Designing a minibinder against an Fe-S cluster protector protein

The target is an Fe-S cluster protector protein from the Terrabacteria group, or possibly one domain of it. The site combines helical surfaces with two loop segments.

Target sequence: MARVTCVRCGTENEGLTAPPLGGALGREIVARVCVDCWVAWRDESFRLINHLGLKPADPSDRQRLYVILREYLKLPAAAESPSG

Starting binder, 93 residues: HLKLPKSPAAKKKLVKYTKKHTKRNAPHLSNKKKKKLVKYASKQFAEVYFGDDDFEFDEDFDMGDDDDDDYGLIPDEILDAMSEGLDYMISLQ

Structure prediction before any mutation:
Amino acid sequence: MARVTCVRCGTENEGLTAPPLGGALGREIVARVCVDCWVAWRDESFRLINHLGLKPADPSDRQRLYVILREYLKLPAAAESPSG
Amino acid sequence: HLKLPKSPAAKKKLVKYTKKHTKRNAPHLSNKKKKKLVKYASKQFAEVYFGDDDFEFDEDFDMGDDDDDDYGLIPDEILDAMSEGLDYMISLQ
Repeated sequence: MARVTCVRCGTENEGLTAPPLGGALGREIVARVCVDCWVAWRDESFRLINHLGLKPADPSDRQRLYVILREYLKLPAAAESPSG
Repeated sequence: HLKLPKSPAAKKKLVKYTKKHTKRNAPHLSNKKKKKLVKYASKQFAEVYFGDDDFEFDEDFDMGDDDDDDYGLIPDEILDAMSEGLDYMISLQ
């Protein structure tokens, strides 16, 4: 129901109803990314996990996935505050 | 520092924790999807924290409730890391 001006696609679209992840990253996603772009990330993350042999249970691999997530969704590389 | 000695008892508690976390934090998934997630996550956690790449589930594995909260063979920092990994895996569902 919430609308967001999605930072990835640049349009105003339906946003997520709840943060998809915990913590600051989840709050950044729910505030800035539309549901369609989040679904696109889910598809991309499955491809990355399979192609690169990543293990989401491994903290190092998961941090690597978070870096790619931020690049894919056009989120800042670190905590959002105070990006302009 | 985040490695556990190989132990059947510790692996059992790892699976128990993974089941409970998934039930609490992904109630929206079907029972079939929850079962697949728990198997996938538990196998990865066993590899990451025990170095056990041969971890297997019995054919009688189910999502049945193991209602004690005893995770005593697994340090809290590993349980916290498992929770973070599970949250990520749940987010992909």

The binder's second helix initially lies against the target's K55–D58 loop, while its third helix reaches target residues including L21, R42, P56 and R62. Every structure and outcome here is computed, not measured. Substitutions are always in the binder, and each candidate is built from and compared with the current lead, beginning with the starting design.

1. What happens with M89→E, S91→I and Q93→S? The candidate underperforms badly in silico and is dropped. M89 originally rests on target P56 and A57, S91 touches target L21, and the Q93 backbone hydrogen-bonds to target R42. The variant has no reliable docking position. Placing a charge against a nonpolar patch may be costly, but the three effects cannot be separated.

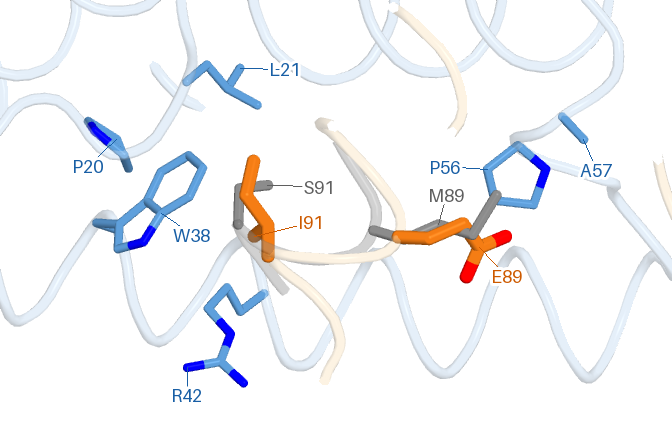
S91→I and M89→E near target L21, P56 and A57, with old side chains gray, new ones orange and target residues blue. Only one of the repeated predictions is pictured each time, with dashes for its possible hydrogen bonds; the text goes by what most predictions agree on, which may be fewer bonds.

2. How does Y88→F fare? It is superior by the score and becomes the current lead. The ring keeps its contacts with target P56, R62, L65 and Y66, though L21 slips away in this model. Only a hydroxyl is removed, which suggests that this largely hydrophobic pocket prefers a nonpolar ring.

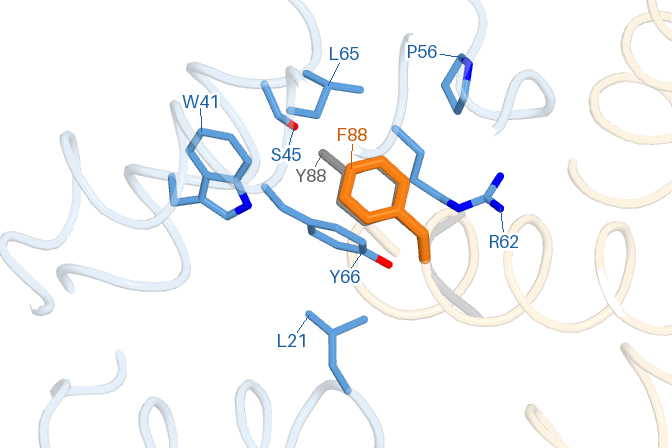
Y88→F among target P56, R62, L65 and Y66.

3. What comes of F88→P with L92→K? The modelled interface deteriorates sharply, and the lead stands. F88's pocket contacts and L92's packing against target R42, S45 and F46 give way to an uncertain placement. Proline removes the ring and tends to break helices, while lysine adds charge near an arginine; either could be responsible.

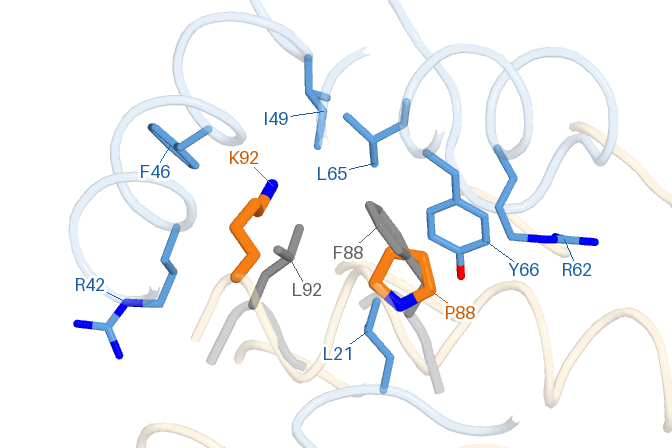
F88→P and L92→K with target R42, F46, L65 and Y66.

4. What about M89→F and S91→L? The pair is predicted to be strongly deleterious and is discarded. F89 still meets target P56 and A57, and L91 adds target W38 to serine's partners, P20 and L21. However, L92 loses target R42, so the extra bulk may shift the helix.

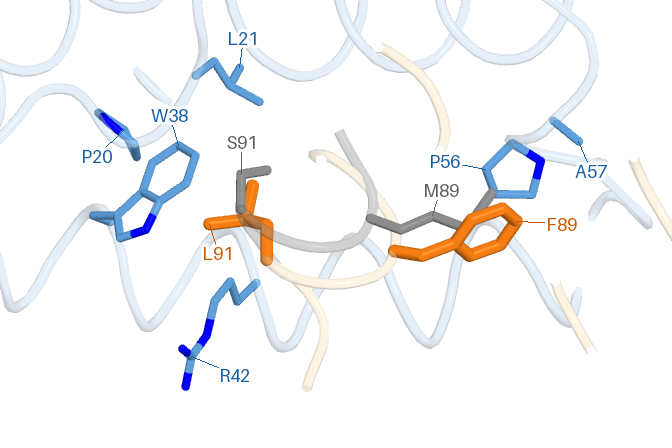
S91→L and M89→F beside target P20, L21, W38, P56 and A57.

5. What does L92→K do alone? It is predicted to diminish binding greatly and is not kept. Leucine lies against target R42, S45 and F46, whereas lysine leaves the complex without a dependable arrangement. This single change suffices, probably because it puts a positive charge on a partly nonpolar surface beside R42.

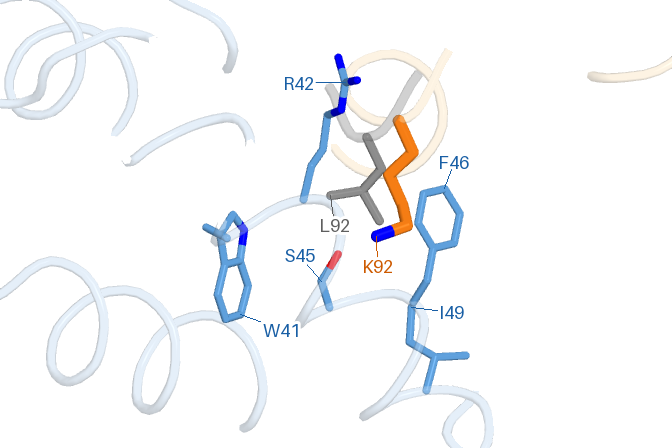
L92→K near target R42, S45 and F46.

6. How do E47→I and S91→T compare? They are far inferior by the score, leaving the lead unchanged. I47 touches target K55 but cannot form glutamate's salt bridge, and T91 trades target P20 for W38. V48 gains contact with target K55, but Q44 loses its hold on target A57, and L92 on target R42. The missing charge pair is one plausible cause.

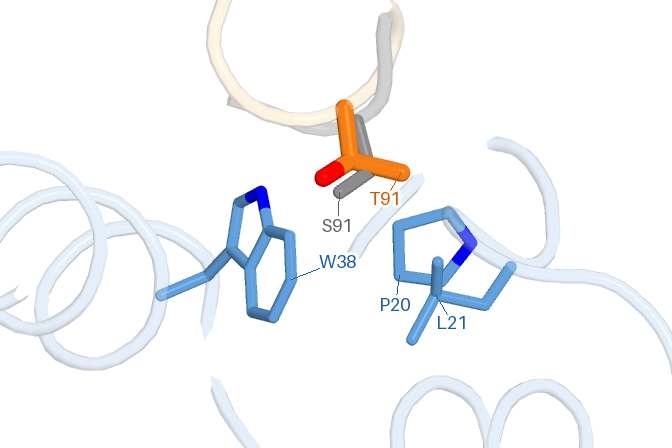
S91→T beside target P20, L21 and W38.

7. What follows from Y40→L, E47→D and E84→D? The set is predicted to be about neutral and is not adopted. Position 40 goes from grazing the target to no lasting contact. D47 preserves the salt bridge to target K55, while the shorter D84 loses its bridge to target R62. V48 and M89 also release target A57, at little apparent net cost.

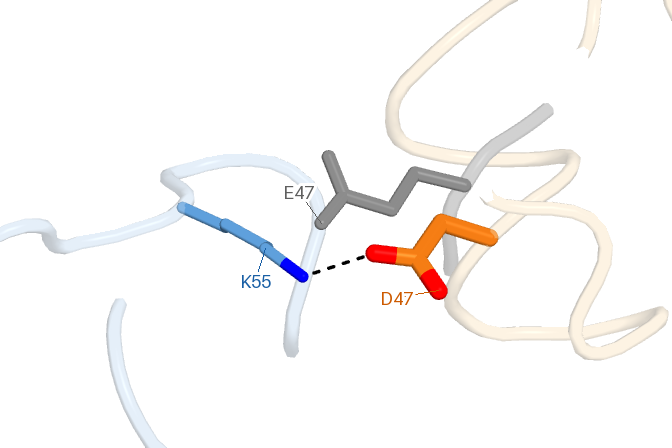
E47→D next to target K55.

8. What is the effect of T22→V and A81→D? The candidate outperforms the current lead in silico and replaces it. Position 22 has no stable target contact in either form. A81 only brushes target R62, but D81 forms a salt bridge with it and touches target P59, while E84 gains a hydrogen bond to target Y66. A second acid beside the arginine is the likeliest explanation, though V22 may contribute indirectly.

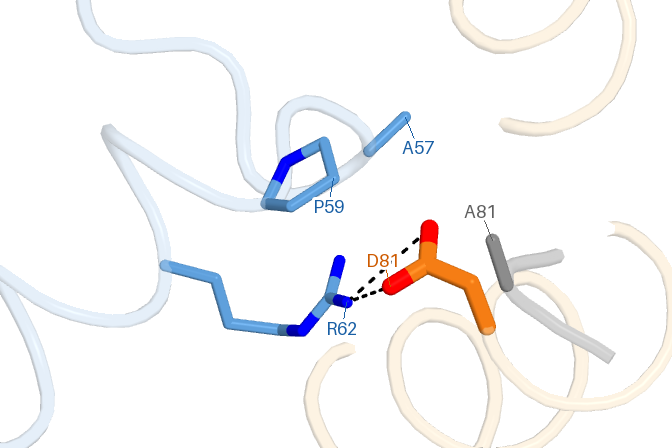
A81→D near target P59 and R62.

9. Where do A10→I and G85→A leave the design? They perform about level with the lead in silico and are set aside. Position 10 stays off the interface. G85 scarcely reaches target P56 and R62; alanine's methyl settles against R62, but D81 loses target P59, perhaps offsetting the gain.

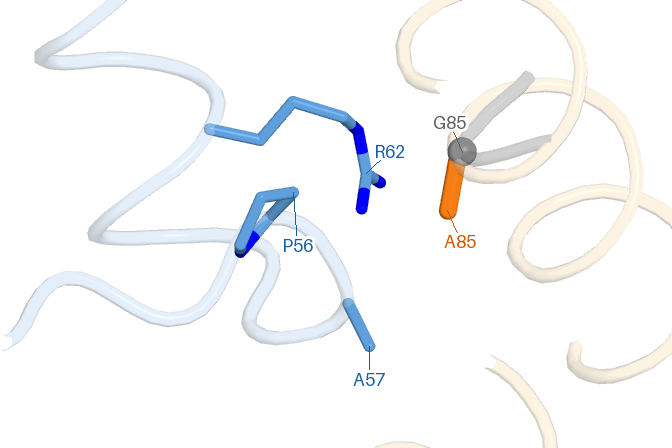
G85→A beside target P56, A57 and R62.

10. And L14→I, D53→K and G85→A? The modelled interface improves, and all three enter the current lead. Positions 14 and 53 make no persistent target contact before or after. A85 again rests on target R62 as D81 loses target P59, and E47 regains packing against target K55. Since A85 brings no net gain in candidate 9, it cannot take sole credit, and the contacts do not fully explain the result.

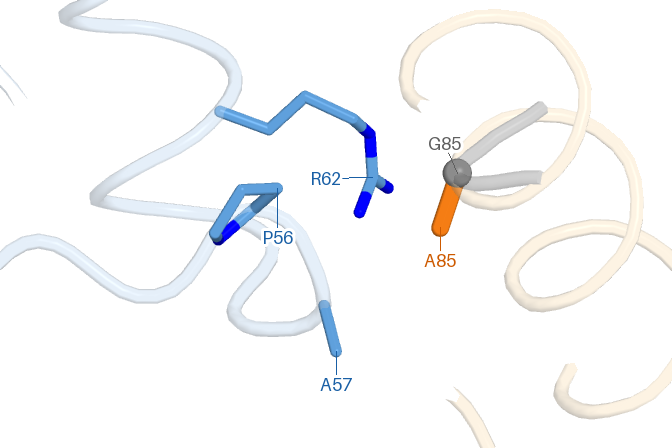
G85→A with target P56, A57 and R62.

11. What does V48→K bring? It is predicted to be highly deleterious and is rejected. Valine covers target A57 and D58; lysine keeps A57 and hydrogen-bonds to its backbone, but leaves D58. Q44 and E47 stop packing against target K55, and E84 loses its bond to target Y66. A compact nonpolar side chain seems to seat this loop better.

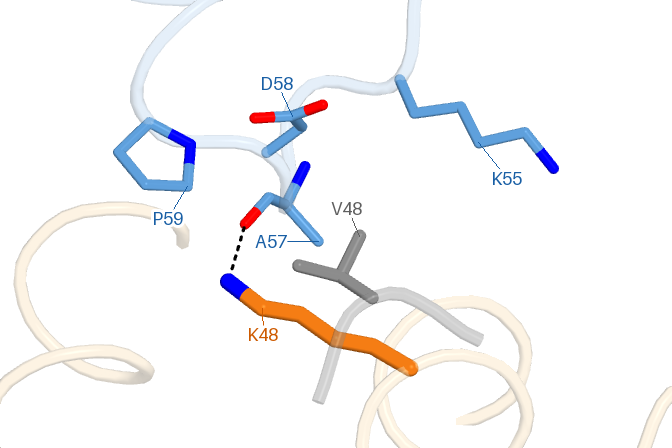
V48→K near target K55, A57 and D58.

12. How do E47→D and S91→H perform? They underperform by a wide margin in silico, so the lead remains. D47 keeps the bridge to target K55, and H91 retains target P20 and L21, adding a hydrogen bond to the P20 backbone. L92 shifts from target S45 to F46, and the binder's K53 approaches the like-charged target K55. Because D47 is tolerated in candidate 7, histidine's bulk is suspect, although that earlier design lacks K53.

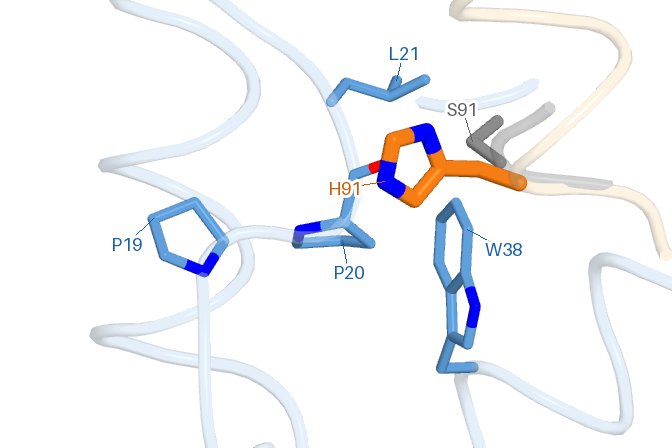
S91→H beside target P20 and L21.

13. What results from Q44→E with D81→A? The pair is inferior by the score and is not retained. E44 reproduces glutamine's contacts with target K55 and A57, including the backbone hydrogen bond. A81 gives up the salt bridge to target R62, and E84's bond to target Y66 disappears. This reverses gains seen in candidate 8, pointing toward position 81 without isolating it.

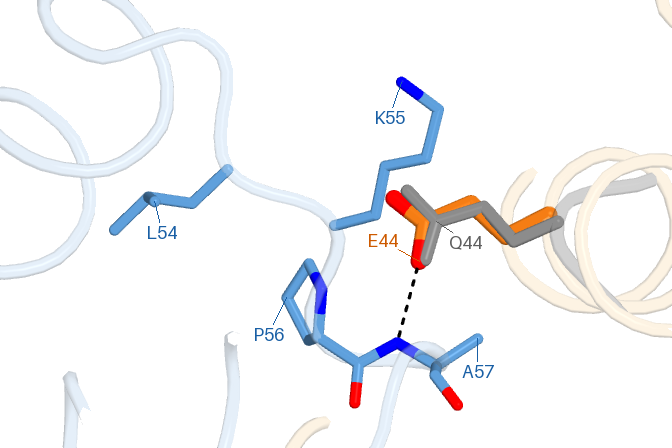
Q44→E near target K55 and A57.

14. What about F45→Y, E47→R and L92→A? Together they are predicted to diminish binding severely and are dropped. Y45 touches target A57 just as phenylalanine does. R47 replaces the salt bridge to target K55 with neighbouring positive charges, and A92 loses target S45, only skimming R42. F88 also leaves target R62. Repulsion and reduced packing may both matter.

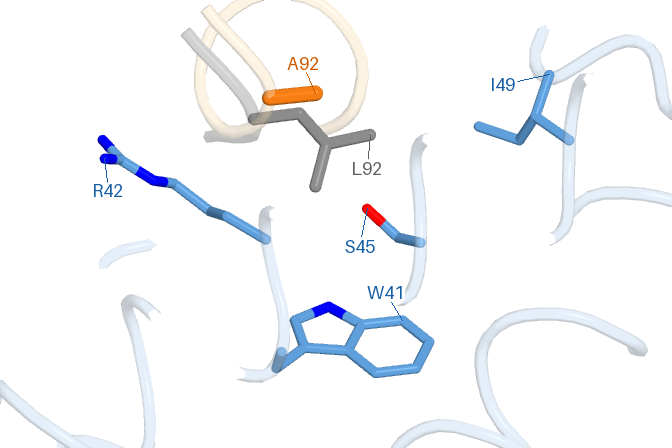
L92→A near target R42 and S45.

15. How does the design respond to Q44→D and Q93→L? The modelled interface deteriorates markedly, and the lead holds. D44 hardly reaches target K55 and A57, losing glutamine's hydrogen bond to the A57 backbone. L93 keeps the main-chain bond to target R42, which L92 now touches too. The shorter reach at 44 is the more evident problem.

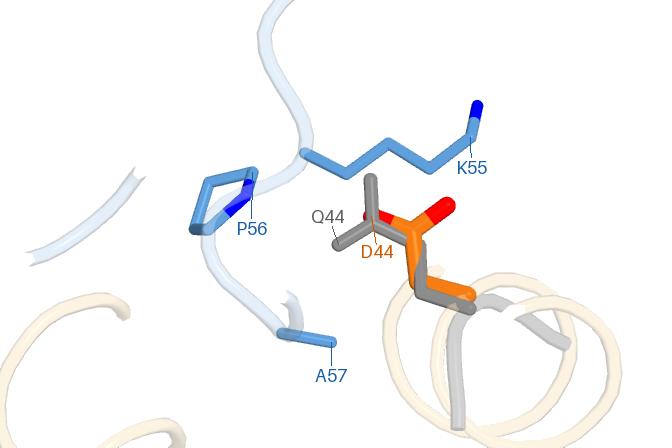
Q44→D beside target K55, P56 and A57.

16. What do A85→D, F88→W and Q93→S produce? The candidate is greatly inferior by the score and is discarded. In the lead, A85 touches target R62, F88 fills its pocket, and Q93 bonds to target R42. The variant cannot be placed with confidence. Crowding by aspartate or tryptophan is conceivable, but no contacts are available to confirm it.

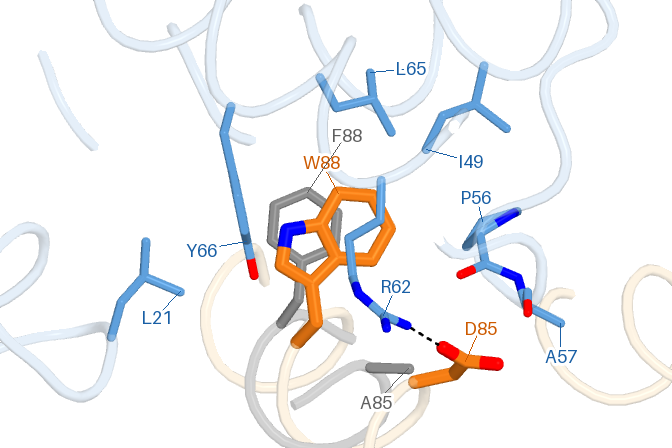
F88→W and A85→D among target P56, R62, L65 and Y66.

17. What happens with A41→F, D81→A and A85→S? The candidate underperforms heavily in silico and is not adopted. Position 41 newly reaches target P56 and A57, while M89 loses A57. S85 exchanges alanine's packing for hydrogen bonds to target R62 and the P56 backbone, and L92 gains target R42 and F46. These additions apparently do not offset D81's lost bridge to R62 or possible crowding by F41.

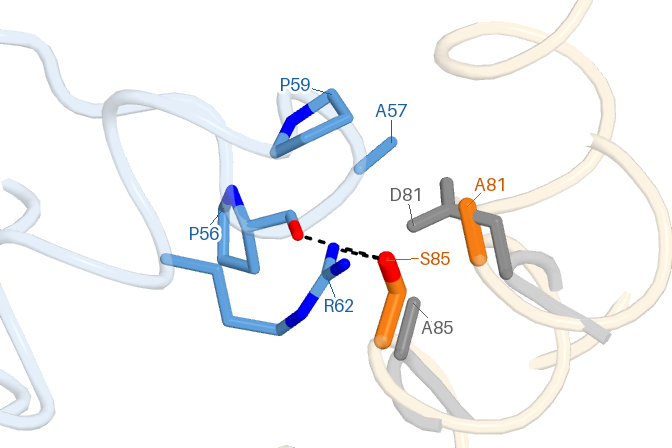
A85→S and D81→A near target P56, P59 and R62.

The best design is candidate 10, carrying L14→I, T22→V, D53→K, A81→D, G85→A and Y88→F. It far outperforms the start in silico, and its interface is predicted with confidence.

Final sequence: HLKLPKSPAAKKKIVKYTKKHVKRNAPHLSNKKKKKLVKYASKQFAEVYFGDKDFEFDEDFDMGDDDDDDYGLIPDEILDDMSEALDFMISLQ

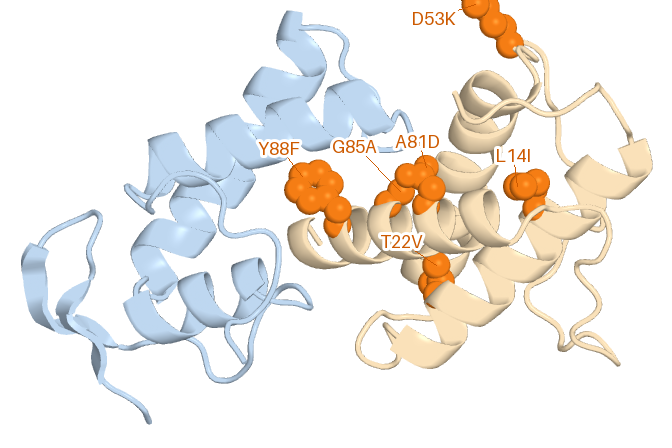
The final complex, with the target pale blue, the binder pale orange and side chains that differ from the start as orange spheres.

On the binder's third helix, the predictions favor phenylalanine at 88, among target L21, P56, R62, L65 and Y66, and leucine at 92, against target S45. Acids at 81 and 84 pair with target R62, with the case stronger for 81. The favored design keeps small residues at 85 and 91, and methionine at 89 over target P56 and A57.

On the second helix, the predictions favor an acid at 47 for target K55, a side chain at 44 long enough to hydrogen-bond to the target's A57 backbone, and compact valine at 48 beside F45. They argue against lysine at 48 or 92 and, less certainly because other substitutions are involved, against enlarging 91, shortening 44, or removing the negative charge at 47 or 81.